# Swapping side chains on a minibinder for a DUF2442 protein

The target is a DUF2442 domain-containing protein from a Betaproteobacteria bacterium.

Target sequence: MSEQNEIKLTEEMLAKAAAAGEKELERPRAIAVRYNAERVRLVIALVSGAMLDIPLPMTERLANASERERSVMALAPFGLGTHWPLIDEDLYVPRLVERYTASVIGLAAS

Starting minibinder: SRRRKLIELINDPNSTKEELAEEIEKFLEEARETGDTRFHVVLHRAKMLLSPGIPPEEVEEVKAYLRDILN

The two are predicted to dock like this:
Amino acid sequence: MSEQNEIKLTEEMLAKAAAAGEKELERPRAIAVRYNAERVRLVIALVSGAMLDIPLPMTERLANASERERSVMALAPFGLGTHWPLIDEDLYVPRLVERYTASVIGLAAS
Amino acid sequence: SRRRKLIELINDPNSTKEELAEEIEKFLEEARETGDTRFHVVLHRAKMLLSPGIPPEEVEEVKAYLRDILN
């Protein structure tokens, strides 16, 4: 059997990964992030020019984090996510947009 | 090699999010050293999805995503 059937082989696989990456960059991405501690909200400016202002998603790590830990944030590579370095937590921006789209217009997701 | 190891993990129903995240990071590091950037966006997407709080069923979605690209 040909060893060229091994997983390592194909420019096709590499082309698929590049194409999937290009498609991913067409989805919502962040250009700025901040935490509004007074209202416990996550605020994300998107590449599109839209603004996402949502309740801070309460993952286990974010729920147990101090306000300081929640306030220290960074953008993930390509703006794909929001990162909290002090607690090593990440949230994926396209998922946030999808899940909370109604919140952009002031309606609860129902 | 790193690619083969990652592919074995994404096809293993018992692999954990921690094992996946670690192997993805090693792959990214190796790709940086060789200058191959074609996997960067998809692998960073996978890392974002594999956050510590990810539900187990969503880990399987990440595996499926990577299988679709790497297989």

Every structure and outcome here is a computed prediction, and none has been checked by experiment.

Candidate 1. Arg38Gly ranks about level with the starting design. Arg38, in the binder's third helix, rests against the target's Leu14 and Ala18, whereas glycine only grazes that helix. The binder's Thr37 picks up target Phe78 and its Ile69 picks up target Lys16, which may offset the loss. The starting design remains the parent, the best design so far and the base for the next swap.

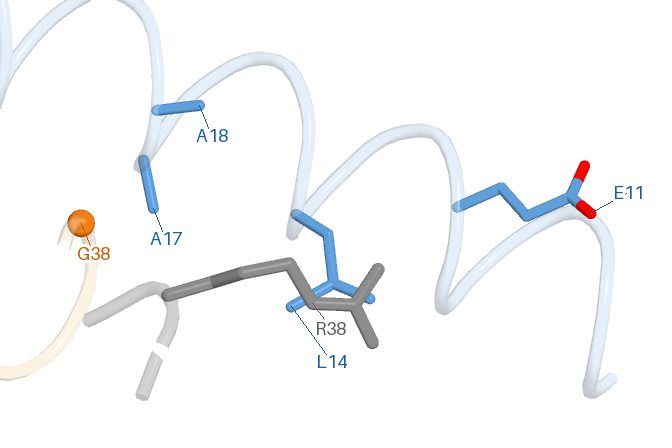
Arg38Gly beside target Glu11, Leu14, Ala17 and Ala18, with the old side chain gray, the new one orange and target residues blue. In every panel, a dashed line is a polar contact in that particular model; the description keeps to bonds found in a majority of the models.

Candidate 2. Arg4Gly + Arg38Glu + Leu49Ile is predicted to impair binding severely. The binder cannot be placed reliably, so there are no new contacts to read. In the parent, Arg38 meets target Leu14 and Ala18, and Leu49 meets target Tyr92. Glycine may loosen the first helix, and glutamate may be repelled by target Glu11, but neither idea is tested alone. The parent stays.

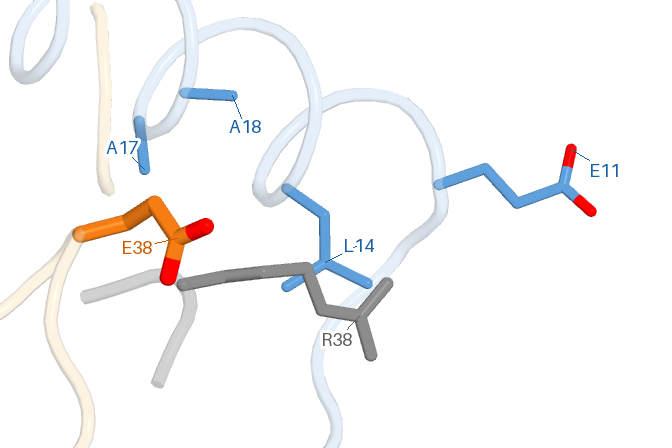
Arg38Glu near target Glu11, Leu14, Ala17 and Ala18.

Candidate 3. With Arg3Leu, the modelled interaction gets stronger. Arg3, in the first helix, leans on target Met13, while leucine settles against the target's Ile7, Lys8 and Leu9. The binder's Arg4 gains a hydrogen bond to the backbone of target Asn5, and its Phe27 reaches target Leu9. A nonpolar side chain probably suits this partly greasy loop better than a charged one. This becomes the parent.

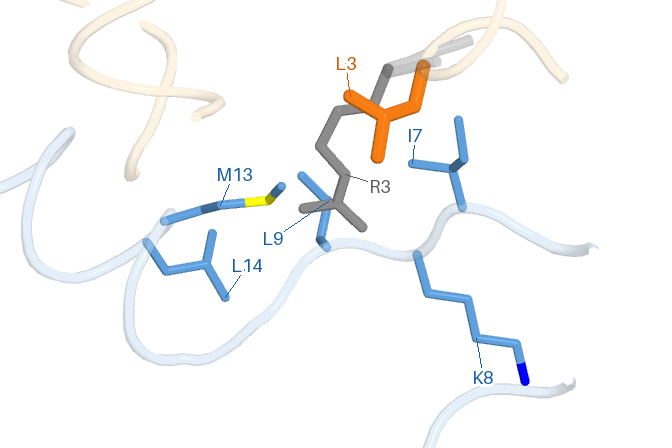
Arg3Leu among target Ile7, Lys8, Leu9, Met13 and Leu14.

Candidate 4. Met48His ranks far lower than the parent. Met48, in the third helix, lies against the target's Ala76, Gly81, Asp90 and Tyr92. Histidine trades Ala76 for Leu80 and hydrogen-bonds to Asp90, which looks reasonable locally. Farther away, binder Phe27 loses target Leu9 and binder Phe39 loses target Met13. These changes do not clearly explain so large a drop, and the swap is set aside.

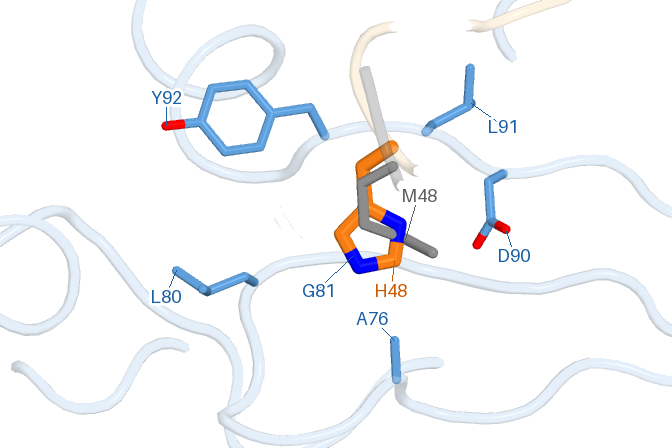
Met48His with target Ala76, Leu80, Gly81, Asp90 and Tyr92.

Candidate 5. Val41Ala makes the modelled interaction much weaker. Val41 sits in the third helix, nestled among the target's Gly21, Glu24, Leu25 and Phe78, and with alanine no dependable complex emerges. Valine's branched side chain probably fills a hollow between the target's helix and its Phe78 loop that a lone methyl group cannot. Valine is kept.

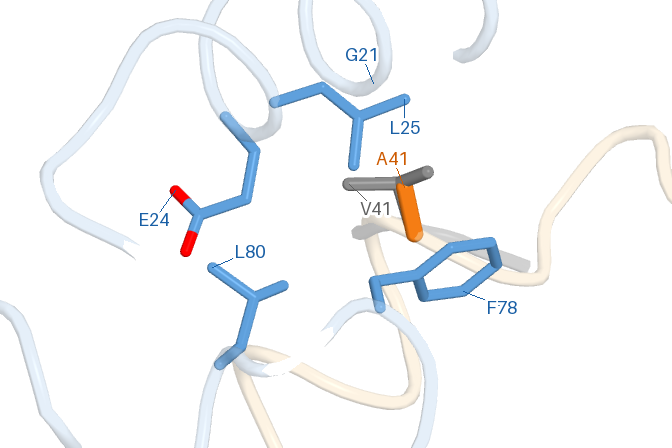
Val41Ala facing target Gly21, Glu24, Leu25 and Phe78.

Candidate 6. Ser1Pro + Phe39His + Ile69Ala is predicted to impair binding sharply. Phe39 covers the target's Leu9, Met13, Leu14 and Ala17, and the more polar histidine retains only Leu14. In the fourth helix, Ala69 exchanges isoleucine's packing against target Lys16 and Ala17 for a backbone hydrogen bond. Pro1 hardly engages, and binder Leu3 slips off target Ile7 and Lys8. Lost nonpolar contact is a plausible shared cause. The parent is unchanged.

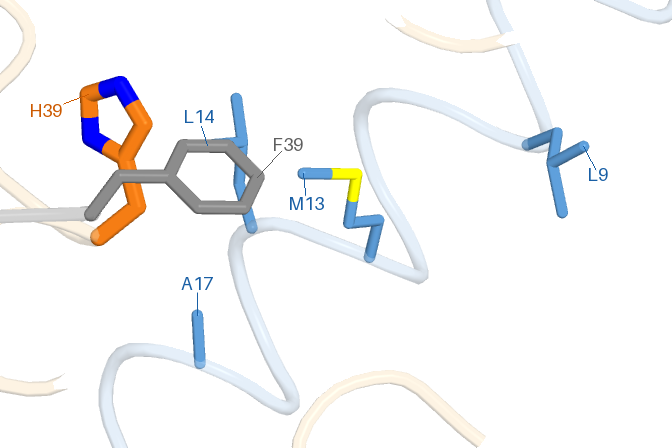
Phe39His against target Leu9, Met13, Leu14 and Ala17.

Candidate 7. Arg4Lys + Phe39Met + Arg45Tyr + Asn71Glu falls far lower in the ranking. Arg45, in the third helix, forms a salt bridge with target Glu24 and a hydrogen bond with target Tyr92. Tyrosine hydrogen-bonds to both but cannot pair charges. Lys4 loses the bond to target Asn5, Met39 keeps most of phenylalanine's partners, and Glu71 stays peripheral. The lost arginine interactions are suspects, though neither is isolated. Nothing carries forward.

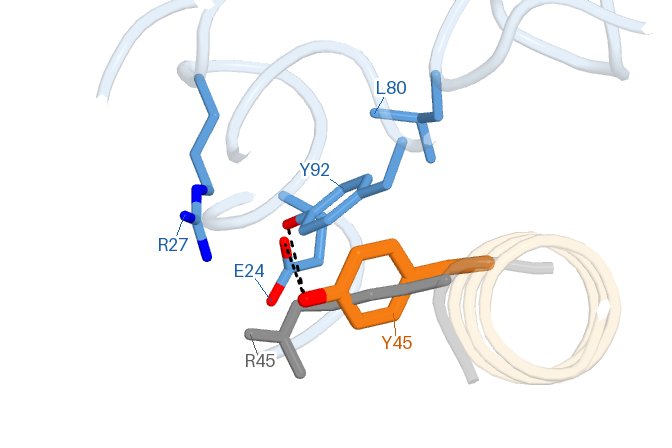
Arg45Tyr near target Glu24, Arg27, Leu80 and Tyr92.

Candidate 8. For Arg45Tyr + Leu49Asn + Leu70Ile, the modelled interaction gets weaker. Tyr45 still touches target Glu24 and Tyr92, but without arginine's salt bridge or hydrogen bond. Asn49 stays on Tyr92 and hydrogen-bonds to target Arg95, while binder Glu58 loses its salt bridge to that arginine. Position 70 remains marginal. The new hydrogen bonds may not repay the lost charge pairs, and the parent stands.

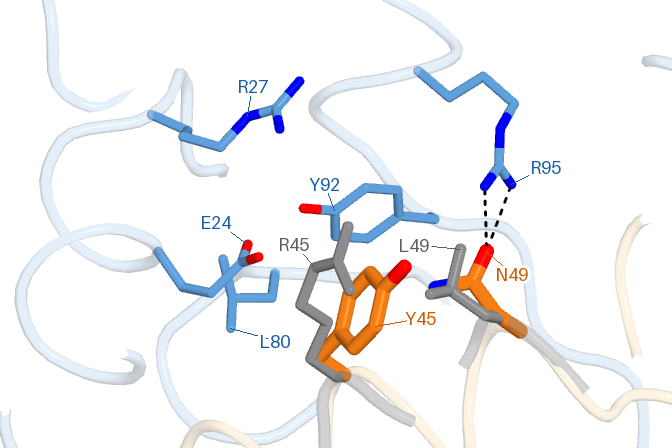
Arg45Tyr and Leu49Asn with target Glu24, Arg27, Tyr92 and Arg95.

Candidate 9. Arg4Lys + Pro52Gly + Leu70Asn + Asn71Leu ranks much lower. Lysine again lacks the hydrogen bond to the backbone of target Asn5. Gly52, in the loop after the third helix, gives up proline's contact with target Arg61 and probably some rigidity. Positions 70 and 71 touch little before or after, yet neighboring Ile69 comes away from target Lys16 and Ala17. With losses so scattered, no single swap can be blamed. All are dropped.

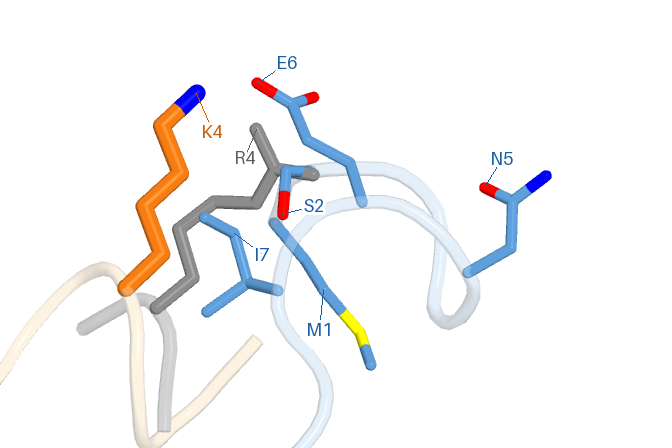
Arg4Lys beside target Asn5, Glu6 and Ile7.

Candidate 10. Asp36Tyr + Pro52Arg + Glu58Gln is predicted to impair binding heavily, and no trustworthy docking results. In the parent, Asp36 only skims target Leu14, Pro52 rests on target Arg61, and Glu58 pairs with target Arg95. Arginine at 52 would bring like charges together, and glutamine at 58 cannot form a salt bridge, so both may poorly suit this basic edge. The parent is retained.

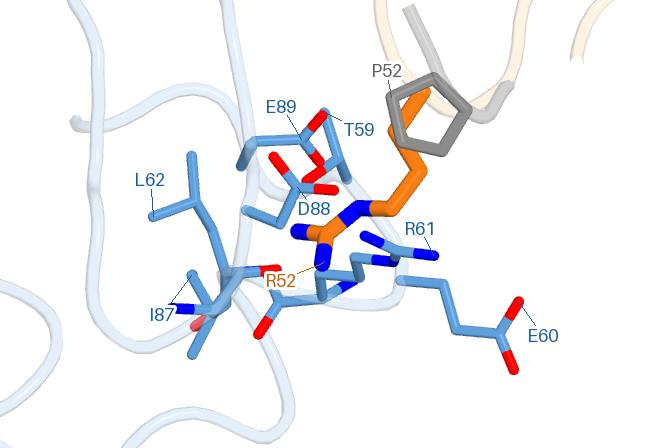
Pro52Arg overlaid on the parent's pose, near target Arg61, Asp88 and Glu89.

Candidate 11. Arg2Asp + His44Glu + Met48His ranks higher. Arg2 has no lasting partner, whereas Asp2 hydrogen-bonds to the backbone of target Ile7, despite lying near the like-charged target Glu6. Binder Leu3 adds a backbone bond to Ile7 too. Glu44 keeps histidine's contacts with target Pro77 and Phe78, and His48 again bonds to target Asp90. Since Met48His alone ranks far lower, its effect evidently depends on its companions, perhaps through a firmer hold on the target's N-terminal loop. All three swaps enter the new parent.

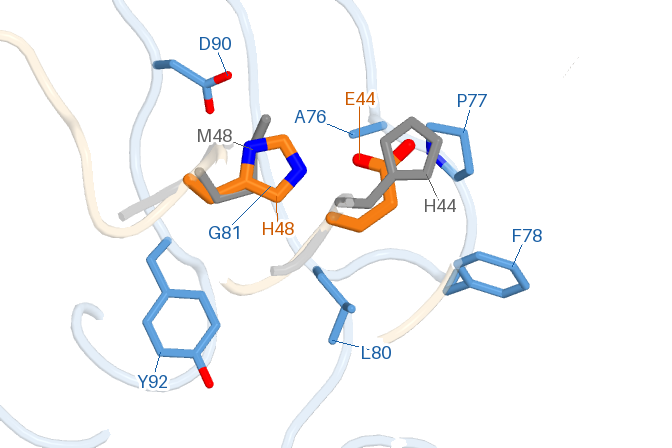
Met48His and His44Glu with target Pro77, Phe78, Leu80, Asp90 and Tyr92.

Candidate 12. The modelled interaction gets far weaker with Asp2Arg + His40Ile + Val41Gly + Ile69Leu. Arg2 lets go of the target, and the binder's hydrogen bonds to target Ile7 and Asn5 disappear. Ile40 retains target Phe78 but not Pro77, Gly41 leaves valine's hollow nearly empty, and Leu69 only brushes the target's helix. Given the result with Val41Ala, the glycine is a likely contributor. The parent holds.

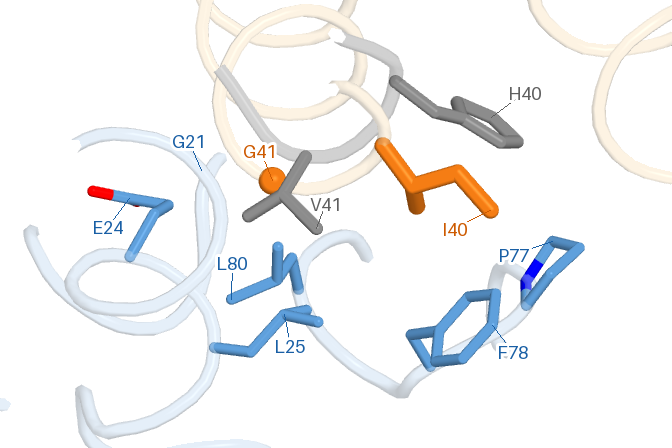
Val41Gly and His40Ile near target Gly21, Glu24, Leu25, Pro77 and Phe78.

Candidate 13. Asp36Lys + Arg38Gly + Phe39Met + Leu49Met is predicted to improve binding. Where Asp36 has no regular partner, lysine reaches from its loop to target Leu9 and Leu14, presumably using its hydrocarbon stem. Met39 keeps target Leu9 and adds Ala17, and Met49 stays on target Tyr92. Gly38 surrenders arginine's packing and a salt bridge to target Glu11, while binder Glu61 gains one to target Arg95. Better nonpolar coverage may explain the gain, but the credit belongs to the set, which becomes the parent.

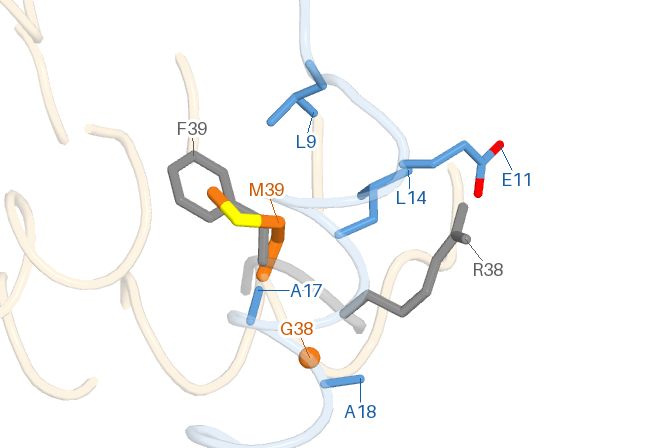
Arg38Gly and Phe39Met beside target Leu9, Glu11, Leu14, Ala17 and Ala18.

Candidate 14. Glu44Met + His48Lys + Ile69Tyr ranks far below the parent, and its position on the target is uncertain. The swaps disturb Glu44 by target Pro77 and Phe78, His48 by target Asp90 and Tyr92, and Ile69 by target Lys16, Ala17 and Ala20. Lysine could in principle pair with Asp90, but may fit less well than a flat ring, and tyrosine may crowd the alanines. None is adopted.

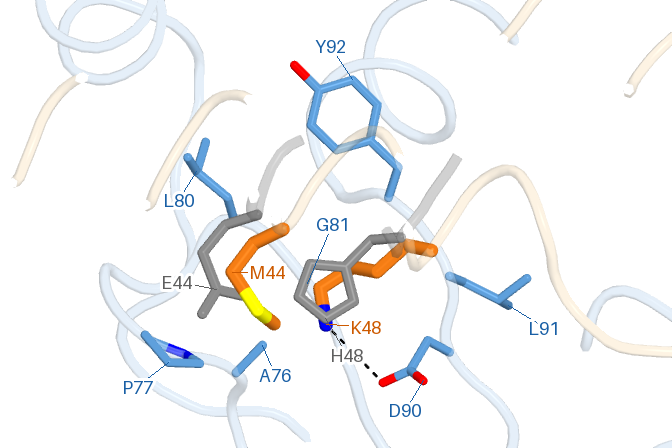
His48Lys and Glu44Met near target Ala76, Pro77, Leu80, Asp90 and Tyr92.

Candidate 15. Arg4Leu + Val41Phe + Pro52Glu is predicted to impair binding greatly. No reliable arrangement is found, so the reasons are conjecture. Leucine lacks the side-chain donors of Arg4, which bonds to target Asn5. Phenylalanine may overfill the hollow that suits Val41, and glutamate replaces a proline lying next to the acidic target Glu89. The parent continues.

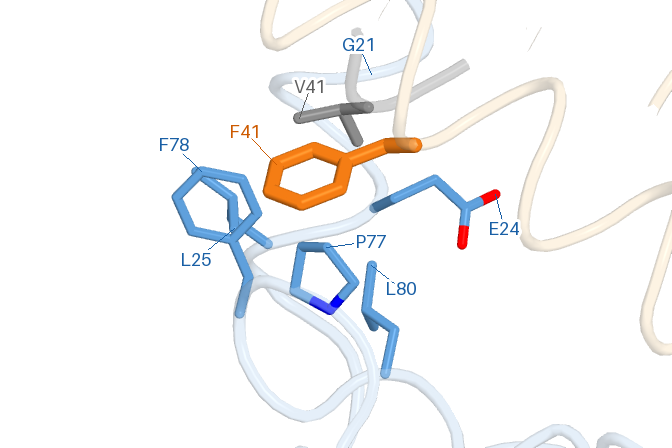
Val41Phe among target Gly21, Glu24, Leu25 and Phe78.

Candidate 16. Arg4Glu weakens the modelled interaction. Glutamate touches target Ile7 but loses the hydrogen bond to the backbone of target Asn5, and binder Asp2 loses its own bond to Ile7. Arginine seems to help hold this loop in place, a role that the lysine candidates do not reproduce either. Arg4 stays.

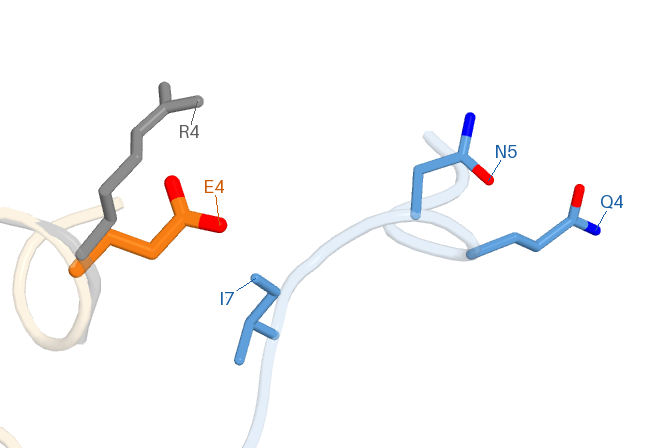
Arg4Glu beside target Gln4, Asn5 and Ile7.

Candidate 17. Ser1Gln + Lys36Trp + Gly38Tyr lands much lower in the ranking. Tyr38 makes contacts that glycine cannot, with target Ala18, Gly21 and Glu22. However, Trp36 keeps only target Leu9, binder Thr37 loses target Phe78, and binder Met39 loses Leu9. Position 1 stays on the fringe. The bulky rings may push their neighbors out of place, and the swaps are discarded.

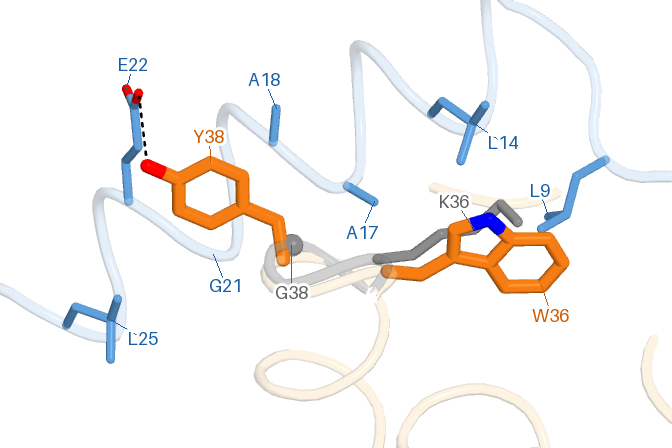
Gly38Tyr and Lys36Trp near target Leu9, Leu14, Ala18, Gly21 and Glu22.

Candidate 18. With Leu3Phe + Arg4Val + Glu44Asn + Arg45Ala, the modelled interaction becomes much weaker. Phe3 loses leucine's hold on target Ile7, Leu9 and Met13, and Val4 touches target Glu6 instead of bonding to Asn5. Ala45 loses both the salt bridge to target Glu24 and the contact with target Tyr92. Asn44 keeps glutamate's partners. Separate anchors go together, so their shares of the damage are unknown. The parent remains.

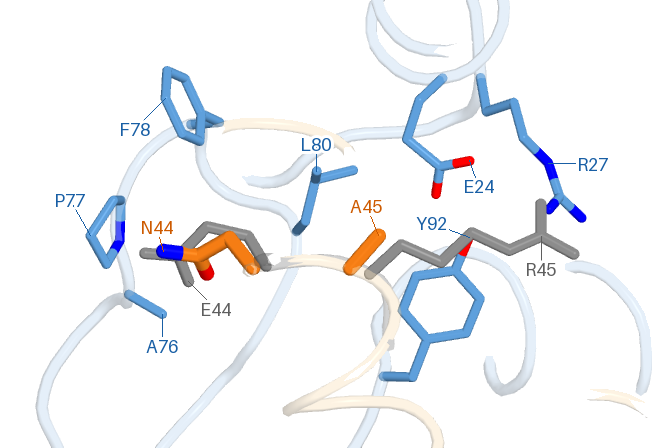
Arg45Ala and Glu44Asn with target Glu24, Pro77, Phe78 and Tyr92.

Candidate 19. His40Arg is predicted to impair binding substantially. Both side chains touch target Phe78 from the third helix, but with arginine the whole binder shifts. Binder Arg4 gains a salt bridge to target Glu6, while binder Asp2 loses its hydrogen bond to target Ile7. The compact ring may seat better against Phe78, although the local contacts do not explain the shift. Histidine is kept.

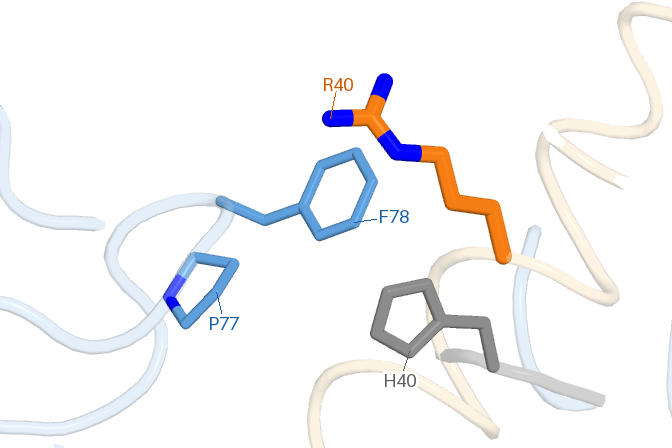
His40Arg next to target Pro77 and Phe78.

The best design overall is candidate 13, which ranks far higher than the start and has a confidently predicted interface. It carries Arg2Asp + Arg3Leu + Asp36Lys + Arg38Gly + Phe39Met + His44Glu + Met48His + Leu49Met.

Final sequence: SDLRKLIELINDPNSTKEELAEEIEKFLEEARETGKTGMHVVLERAKHMLSPGIPPEEVEEVKAYLRDILN

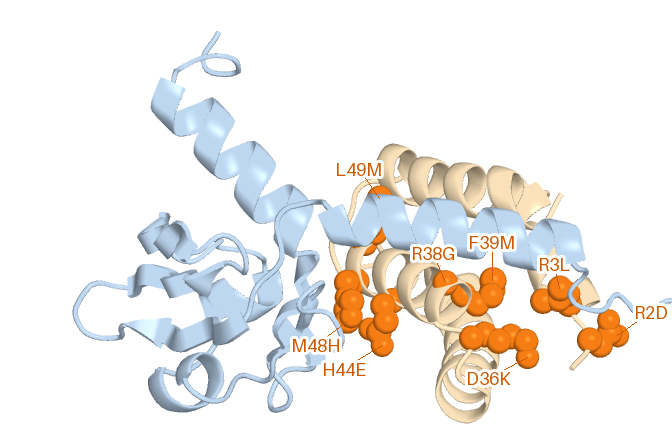
The final complex, with the target pale blue, the binder pale orange and side chains that differ from the start as orange spheres.

So what does this target want? The predictions favor a binder whose third helix carries the core of the interface. That means valine at 41 for the hollow by target Leu25 and Phe78, histidine at 40 against Phe78, and arginine at 45 to link target Glu24 and Tyr92. At the binder's N-terminus, they favor leucine at 3 for the target's nonpolar Ile7 and Leu9, and arginine at 4 for the backbone of target Asn5. Single swaps support the choices at 3, 4, 40 and 41.

Other preferences rest on combinations. Asp2, Glu44 and His48 are favored together, with the histidine bonding to target Asp90. Flexible chains at 36 and 39 cover the target's Leu9 region, Met49 sits on target Tyr92, and position 38 can do without a side chain. The best design also keeps Ile69 against the target's helix, Pro52 against target Arg61, and glutamates at 58 and 61 facing target Arg95.

The predictions argue against shrinking Val41, putting arginine at 40 or acid at 4, and introducing His48 by itself. More tentatively, they disfavor bulky rings at 3, 36, 38, 41 and 69, and any swap that gives up the salt bridge to target Glu24.